# Designing a minibinder against a Mycobacteriales glycosyl transferase

The target is a glycosyl transferase family 1 domain-containing protein from Mycobacteriales, and the sequence shown may be just one of its domains.

Target sequence: MHAVALGRLGVRKGSYDLIDAVAALDETVRNRLLATLAGDGDVDQVRAAVAEAGLGATIDVVGWLDPMARDELLCRANIFVWPSRNEGLPMALLEAMANGLAPVTTTAGSIGEVVTDGVNGLLVGPAHADQLAHALGALVTDENLRARLGGVARERAGEFGLDRWYQQLTRLWASLAGDPHPSRR

Starting minibinder sequence: MSMLEKVVEEFKKMSKEELEEQLAINVKELQYFMDPDYPKTDNMSVKEAVAMSNFFIDQIEELLKLLKEAQ

Computed backbone of the complex, before any changes:
């Protein structure tokens, strides 16, 4: 199973809470999981924490990804993890839902507009690595649950027009890939 | 007129070189808005966030159209 966490790496976005959650998983569950952490911020510190925890085989810290690389990652993934300690509406969550990823998120402001616990994602408390571990374990081990939550997440995204929005966004990024920063005088 | 129309009218006054510079600025702006750490979405509904991103997308599409016409 491939889980992705997209956002600035550090304490505020729950990078260490995710490391602690993966560390708490049973080894047979953890062996079935690849978690990719993509973002700028405390990249070296988070990567060092992964290594110190002995989780380098499970957690891959890739740093900042451009929009095309982020889209490729979202297309391959099964689980979207947003363990932020802050409230907000991550645009990456909307992209993930349009791709049919099963979300695992903290509770936050507008997230409740699109994610309902147990229906189209799993909600966990911020800074609760134990709850995050339980949610991840459930999605790794239960293919039917994961597929149902991801499918209903995609349907919910459709109700907001996010499928059309995501298609337009990805077409734009693809059209810019040859020269997204044209030369300047 | 709409906000998009006002912005597009300003784009139409630009030289090809100015349009290329503006495109680079607008692309960075969209990348920043889509950044998971963008704090200004904290108070946005889903529909507001989608509408804002569409505004950035539409501006870039108009700039690309104008640059194509300038060739």
């Amino acid at each position: 199973m491939h889980a992705v966490a997209l956002g600035r790496l550090g304490v505020r976005k729950g990078s260490y809470d995710l490391i602690d959650a993966v560390a708490a998983l049973d080894e047979t569950v953890r062996n079935r999981l690849l978690a990719t952490l993509a973002g700028d911020g405390d990249v070296d510190q988070v990567r060092a924490a992964v290594a110190e925890a002995g989780l380098g085989a499970t957690i891959d810290v890739v740093g900042w990804l451009d929009p095309m690389a982020r889209d490729e990652l979202l297309c391959r993934a099964n689980i979207f993890v947003w363990p932020s300690r802050n409230e907000g509406l991550p645009m990456a969550l909307l992209e993930a839902m349009a791709n049919g990823l099963a979300p695992v998120t903290t509770t936050a402001g507008s997230i409740g507009e699109v994610v309902t616990d147990g229906v189209n994602g799993l909600l966990v408390g911020p800074a609760h690595a134990d709850q995050l571990a339980h949610a991840l374990g459930a999605l790794v081990t239960d293919e039917n649950l994961r597929a149902r939550l991801g499918g209903v997440a995609r349907e919910r995204a459709g109700e907001f027009g996010l499928d059309r929005w995501y298609q337009q966004l990805t077409r734009l990024w693809a059209s810019l890939a040859g020269d997204p920063h044209p030369s300047r005088r | 007129m709409s906000m998009l129309e006002k912005v597009v009218e300003e784009f139409k006054k630009m030289s090809k070189e100015e349009l290329e510079e503006q495109l680079a600025i607008n692309v960075k702006e969209l990348q920043y808005f889509m950044d998971p750490d963008y704090p200004k979405t904290d108070n946005m509904s889903v529909k507001e966030a989608v509408a804002m991103s569409n505004f950035f997308i539409d501006q870039i599409e108009e700039l690309l159209k104008l640059l194509k016409e300038a060739q």

The site includes a largely hydrophobic helical surface, with the target's Met91, Phe160, Trp165, Leu172, Trp173 and Leu176. Beside it lies a more polar region around Arg8, Lys13 and the loop from Glu87 to Pro90. The 71-residue binder meets the site with helices 2 and 3 and the loop between them.

All structures and binding effects here are computed estimates, with no experiment behind them. Each round mutates the best design so far and is compared with it.

## Helix 3 and its neighbor

Round 1. The binder's Leu64, late in helix 3, packs against the target's Leu176. What does Leu64Lys do?

Prediction: The mutation is expected to enhance affinity and is carried forward. Lys64 forms a hydrogen bond with the target's Ser175. This edge of the hydrophobic surface probably suits a long side chain whose polar tip can reach a partner.

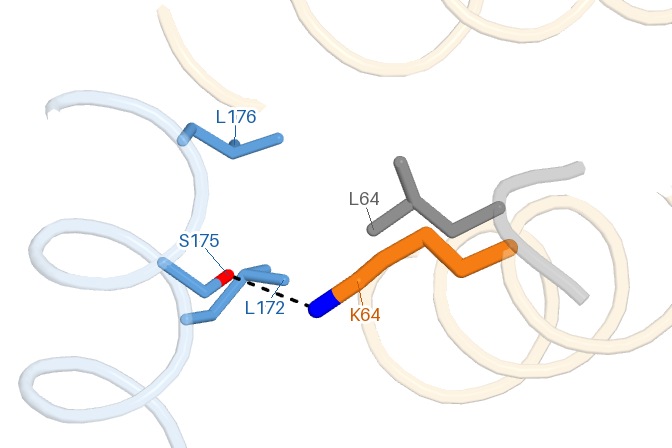
Leu64Lys is shown with the old side chain in gray, the new one in orange and the target's Leu172, Ser175 and Leu176 in blue. Only one of the repeated predictions is pictured each time, with dashes for its possible hydrogen bonds; the description keeps to bonds found in a majority of the models.

Round 2. Lys47, early in the binder's helix 3, rests on the target's Phe160. How does Lys47Ile compare?

Prediction: It is a poorer predicted binder and is dropped. Ile47 still touches Phe160, but the binder's Val50 loses the target's Leu162, and its loop loses packing against Gly7 and Arg8. A rigid, branched side chain may fit here less well than a flexible one with a polar end.

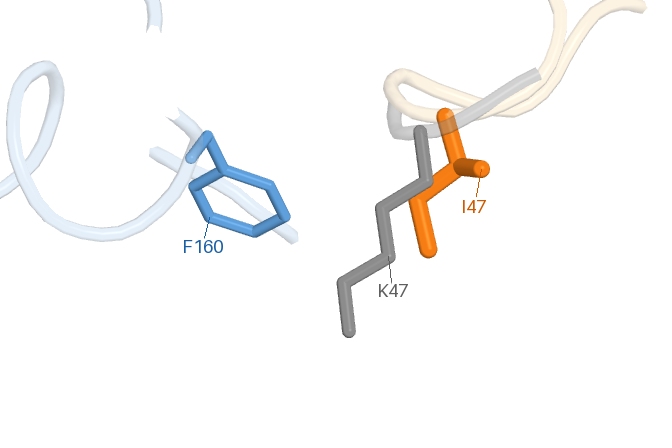
Lys47Ile is shown beside the target's Phe160.

Round 3. The binder's Gln31, in helix 2, lies against the target's Pro67 and Trp173. In helix 3, Asn54 grazes the target's Trp165 and Gln168, and Ile60 touches Leu172. What follows from Gln31Met, Asn54Thr and Ile60Ala together?

Prediction: The trio makes a better predicted binder, and all three are kept. Met31 and Ala60 retain their predecessors' partners, while Thr54 only brushes Trp165. The binder's Pro36 gains a backbone hydrogen bond to the target's Lys13, and Ile57 packs against Gln168. The helices may settle more comfortably, but no single mutation can take the credit.

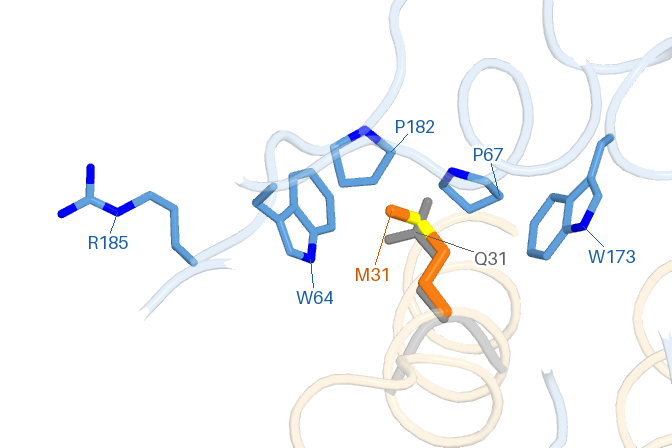
Gln31Met is shown among target residues including Trp64, Pro67 and Trp173.

## Outer positions on helices 1 and 2

Round 4. Ala24, in the binder's helix 2, has no lasting contact with the target. Does Ala24Asp matter?

Prediction: Expected affinity is about the same, and the mutation is set aside. Asp24 also finds no steady partner, which probably explains why the charge is tolerated. Elsewhere, the binder's Asp58 gains a hydrogen bond to the target's Gln168, while Lys64 loses its bond to Ser175.

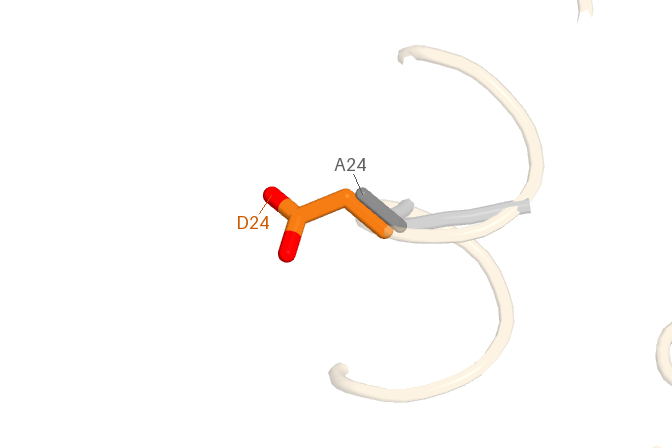
Ala24Asp is shown with no target residue close enough to draw.

Round 5. Leu4, in the binder's helix 1, also lies off the interface. What is the effect of Leu4Phe?

Prediction: Predicted binding is essentially unchanged, so leucine stays. The aromatic ring makes no steady target contact, and its extra surface apparently has nothing to contribute here.

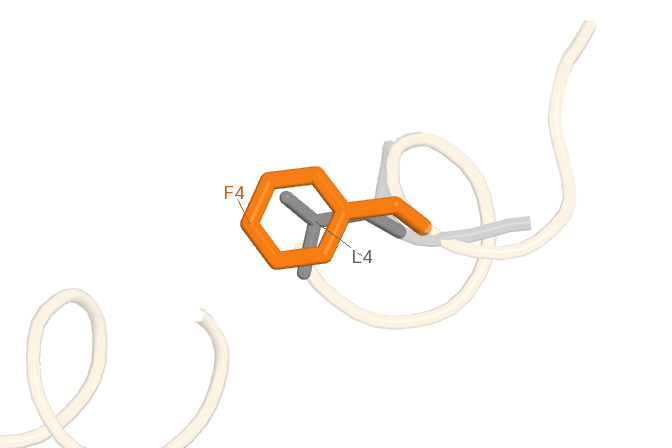
Leu4Phe is shown with no target residue near enough to appear.

## The central loop and its flanking helices

Round 6. The binder's Leu30, in helix 2, packs against the target's Trp173. Its loop residue Asp37 touches the target's Arg8 and hydrogen bonds with the backbone of Arg8 and Asp40, while its own backbone bonds to Lys13. How do Leu30Ile and Asp37Ser fare?

Prediction: The pair is expected to reduce affinity greatly and is discarded. The variant cannot be placed reliably on the target, so its contacts are unknown. Serine may be too short to replace aspartate's bonds, or isoleucine's branching may disturb the packing. This round cannot separate the two.

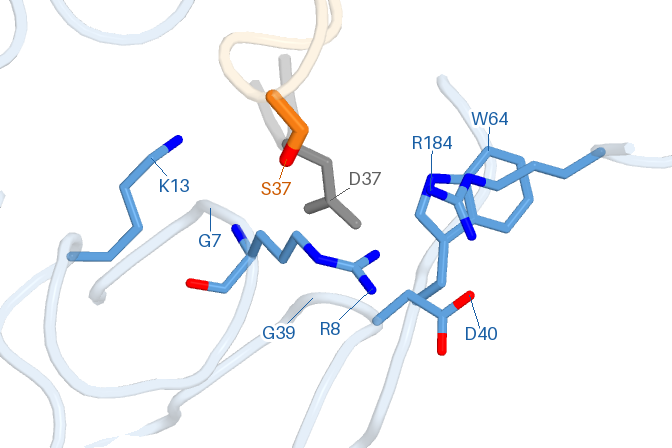
Asp37Ser, with the variant laid onto the earlier pose, is shown near the target's Gly7, Arg8, Lys13 and Asp40.

Round 7. The binder's Leu30 and Lys47 lie against the target's Trp173 and Phe160, respectively. What happens with Leu30Glu and Lys47His?

Prediction: This is a much poorer predicted binder, and neither mutation is kept. Glu30 sits against the target's Leu169 and Trp173, and His47 still meets Phe160. The binder's loop loses its backbone bonds to Lys13 and its packing on Trp82. Placing a carboxylate among hydrophobic residues is a plausible cost, although histidine may contribute.

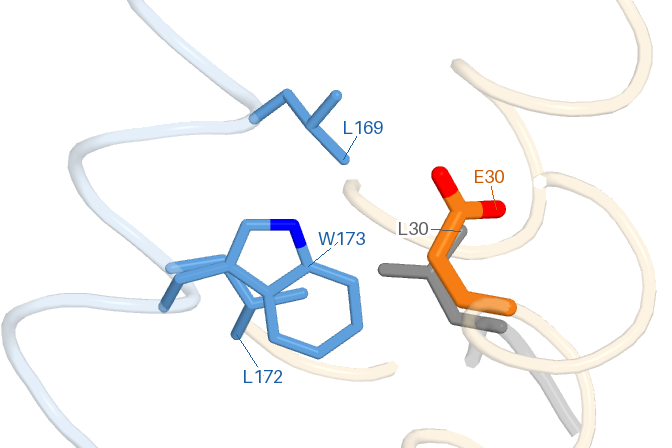
Leu30Glu is shown against the target's Leu169, Leu172 and Trp173.

Round 8. Pro39, in the binder's loop, nestles against the target's Trp82 and Pro90. What does Pro39Glu bring?

Prediction: The variant is a comparable predicted binder, and proline is retained. Glu39 trades that packing for a salt bridge with the target's Arg12, while the loop loses hydrogen bonds to Lys13 and Arg8. The gains and losses may roughly cancel.

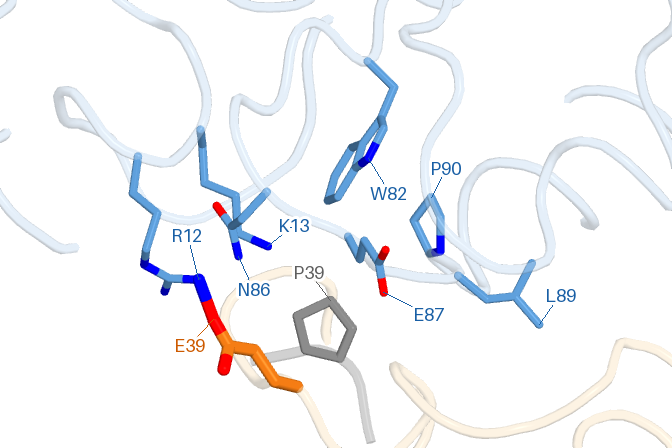
Pro39Glu is shown among target residues including Arg12, Trp82 and Pro90.

Round 9. In the binder's loop, Thr41 hydrogen bonds to the backbone of the target's Leu89 and packs against Met91. Ser45 only skims the target's Ser110 and Glu113. How does the design respond to Thr41Ser and Ser45Ala?

Prediction: Affinity is expected to fall sharply, so both are rejected. The binder shifts position, Ser41 has no steady contact, and Ala45 just grazes Glu113. Threonine's methyl group may help hold its hydroxyl in place. Ser45 could also stabilize the start of helix 3, so either mutation may be responsible.

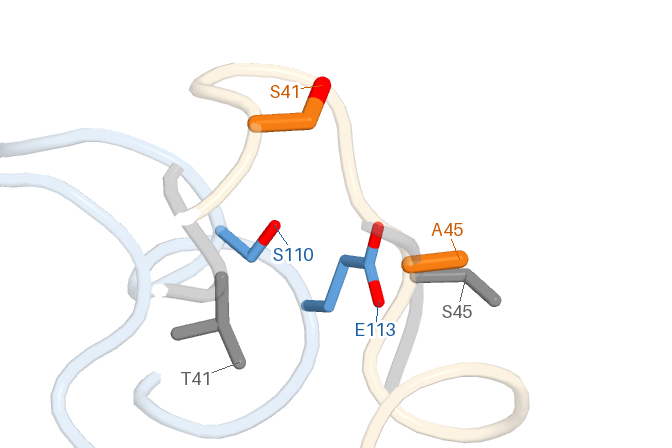
Thr41Ser and Ser45Ala, with the old binder laid onto the new pose, are shown near the target's Ser110 and Glu113.

Round 10. The binder's Tyr32, in helix 2, touches the target's Arg185. In the loop, Asp35 hydrogen bonds to the target's Trp64, and Tyr38 both bonds to and packs against Arg8. What comes of Tyr32Leu, Asp35Phe and Tyr38Met?

Prediction: The result is a far poorer predicted binder and is not pursued. No dependable binding arrangement emerges. All three replacements remove polar groups, which may leave this region poorly matched to the target's arginines and tryptophan, but their separate effects are unresolved.

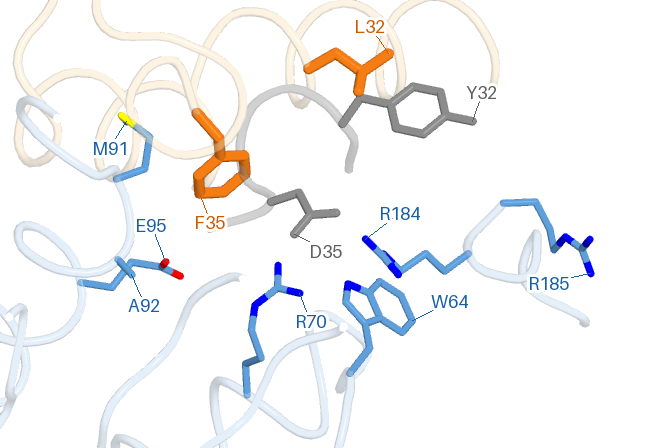
Tyr32Leu and Asp35Phe, with the variant laid onto the earlier pose, are shown near target residues including Trp64, Arg70 and Arg185.

Round 11. The binder's loop residue Pro36 packs against the target's Leu6 and Arg70, and its backbone bonds to Lys13. What does Pro36Asp change?

Prediction: Expected affinity holds about level, and Pro36 stays. Asp36 touches the target's Pro90 and lies near the like-charged Glu87. The binder's Asp37 loses hydrogen bonds to Arg8 and Lys13 but gains a salt bridge with Arg8, so the loop seems able to compensate by rearranging.

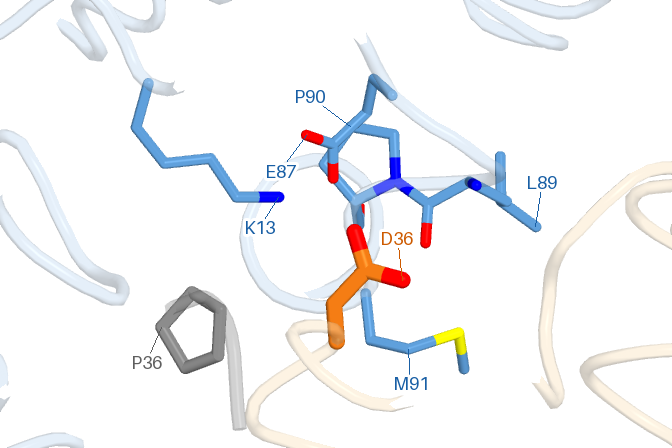
Pro36Asp, with the old binder laid onto the new pose, is shown near target residues including Lys13, Glu87 and Pro90.

## Along the helices and their adjoining loops

Round 12. Met31, in the binder's helix 2, packs against the target's Pro67 and Trp173. How does Met31Glu compare?

Prediction: There is little change in predicted binding, and methionine remains. Glu31 keeps both contacts. Glutamine, methionine and glutamate all reach these partners, suggesting that the side chain's carbon stem matters more than its tip.

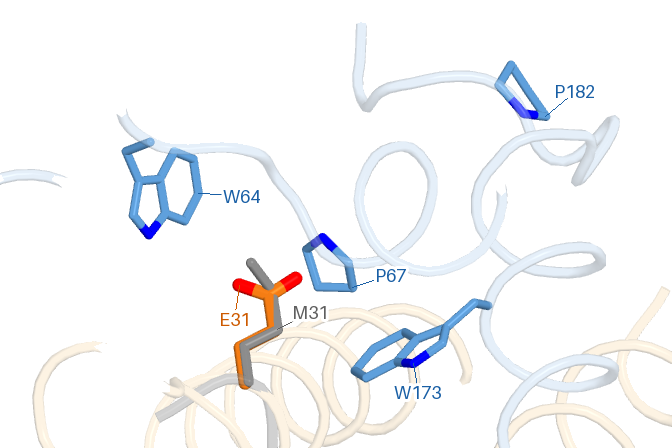
Met31Glu is shown near target residues including Trp64, Pro67 and Trp173.

Round 13. The binder's Ala24 has no steady target partner, and Asp58, in helix 3, lightly touches the target's Gln168. What do Ala24Asp and Asp58Asn do together?

Prediction: They are expected to enhance affinity, and both are carried forward. Asp24 remains out of contact, while Asn58 hydrogen bonds to Gln168. Because Ala24Asp alone made little difference, Asp58Asn is the likely source of the gain. Aspartate also forms this bond in some variants that bring no gain, so a neutral amide may simply suit the spot better than a charge.

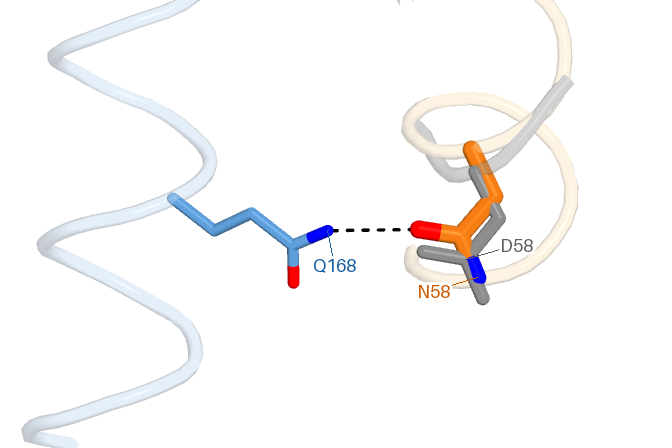
Asp58Asn is shown beside the target's Gln168.

Round 14. Ser15, in the loop after the binder's helix 1, makes no steady target contact, while Lys47 rests on the target's Phe160. What is the effect of Ser15Asn and Lys47Glu?

Prediction: The variant is a similar predicted binder, and neither mutation is adopted. Asn15 stays off the interface, and Glu47 maintains the contact with Phe160. Positive charge at position 47 appears dispensable.

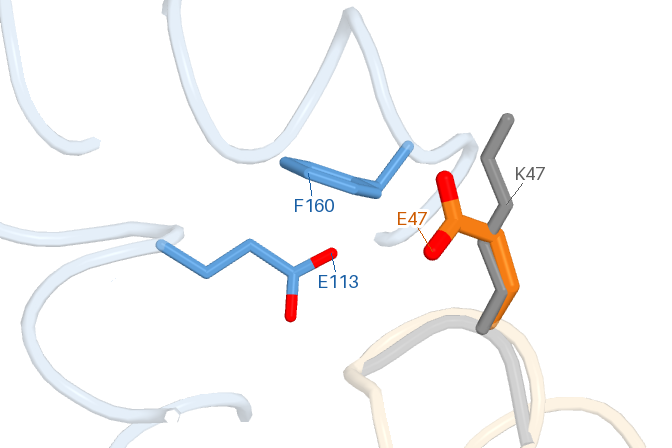
Lys47Glu is shown near the target's Glu113 and Phe160.

Round 15. The binder's loop residue Asp35 hydrogen bonds to the target's Trp64. What does Asp35Phe do on its own?

Prediction: It is expected to reduce affinity, so aspartate is kept. Phe35 packs against the target's Arg70 but cannot make the hydrogen bond. The binder's Pro36 loses Leu6 and Arg70, and Met31 loses Pro67. Since the Trp64 bond disappears in rounds 11 and 12 at little cost, crowding by the ring may be the larger problem.

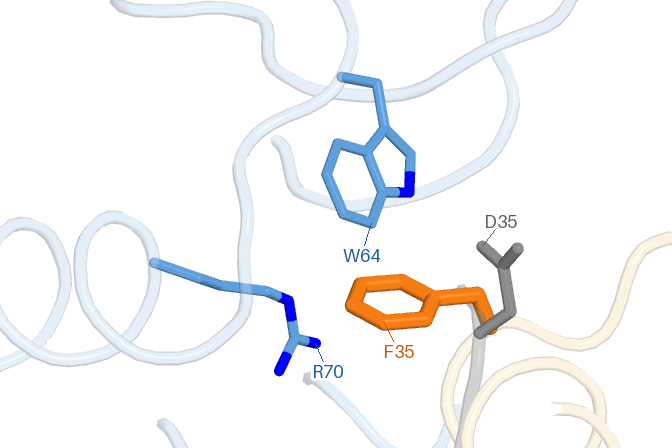
Asp35Phe is shown with the target's Trp64 and Arg70.

Round 16. The binder's Lys47 still lies against the target's Phe160. How does Lys47Glu fare alone?

Prediction: Expected affinity barely moves, and lysine stays. Glu47 again packs against Phe160. Set beside the isoleucine result, this suggests that the position prefers a flexible side chain with a polar end, whichever charge it carries.

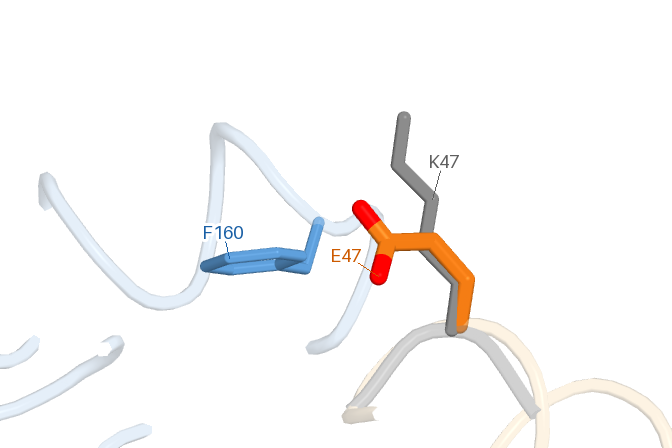
Lys47Glu is shown against the target's Phe160.

Round 17. Gln71, at the binder's C-terminus, has no stable contact with the target. Does Gln71Ser make a difference?

Prediction: Predicted binding is much the same, and the mutation is not retained. Ser71 makes no steady contact either, so this terminal side chain probably has little bearing on the interface.

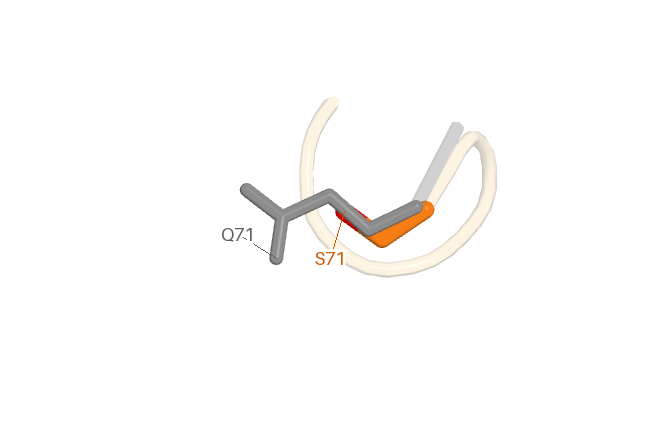
Gln71Ser is shown with no target residue within drawing range.

## What this target wants from a binder

The best design overall comes from round 13 and carries Ala24Asp, Gln31Met, Asn54Thr, Asp58Asn, Ile60Ala and Leu64Lys. It is a far better predicted binder than the starting design, and its interface is modeled with confidence.

Final sequence: MSMLEKVVEEFKKMSKEELEEQLDINVKELMYFMDPDYPKTDNMSVKEAVAMSTFFINQAEELKKLLKEAQ

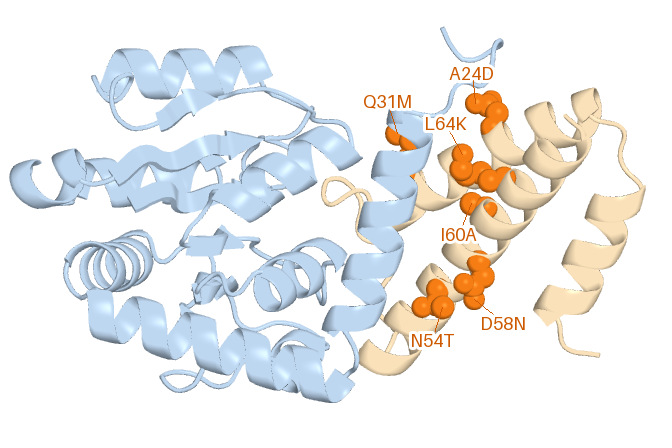
The final complex is shown with the target in pale blue, the binder in pale orange and the side chains that differ from the start as orange spheres.

The predictions favor a hydrophobic center. On helix 2, the binder's Val27 and Leu30 cover the target's Leu176 and Trp173, while Phe33 and Met34 meet Met91. On helix 3, the binder's Val46 sits among the target's Leu89, Leu94, Val114 and Phe160, Val50 meets Trp165, and Ile57 contacts Leu169 and Leu172. Of these positions only 30 is varied, and never alone, so the case for them rests mainly on modeled contacts.

At the rim, the predictions favor polar side chains that reach a partner. The binder's Asn58 bonds to the target's Gln168, and in the final model Lys64 packs against Ser175 and Leu176 and forms a salt bridge with Asp179. Binder positions 31 and 47 accept long, flexible side chains, even charged ones, while changes at 4, 15, 24 and 71 matter little.

In the loop, the predictions favor keeping the binder's Asp35, Asp37, Tyr38 and Thr41, which hydrogen bond to the target's Trp64, Arg8 and Leu89. Either proline can give way to an acidic residue, though without gain. The clearest things to avoid are phenylalanine at binder position 35 and isoleucine at 47. Changing Leu30 or stripping the loop of its anchoring side chains also looks risky, although that evidence comes from combined mutations.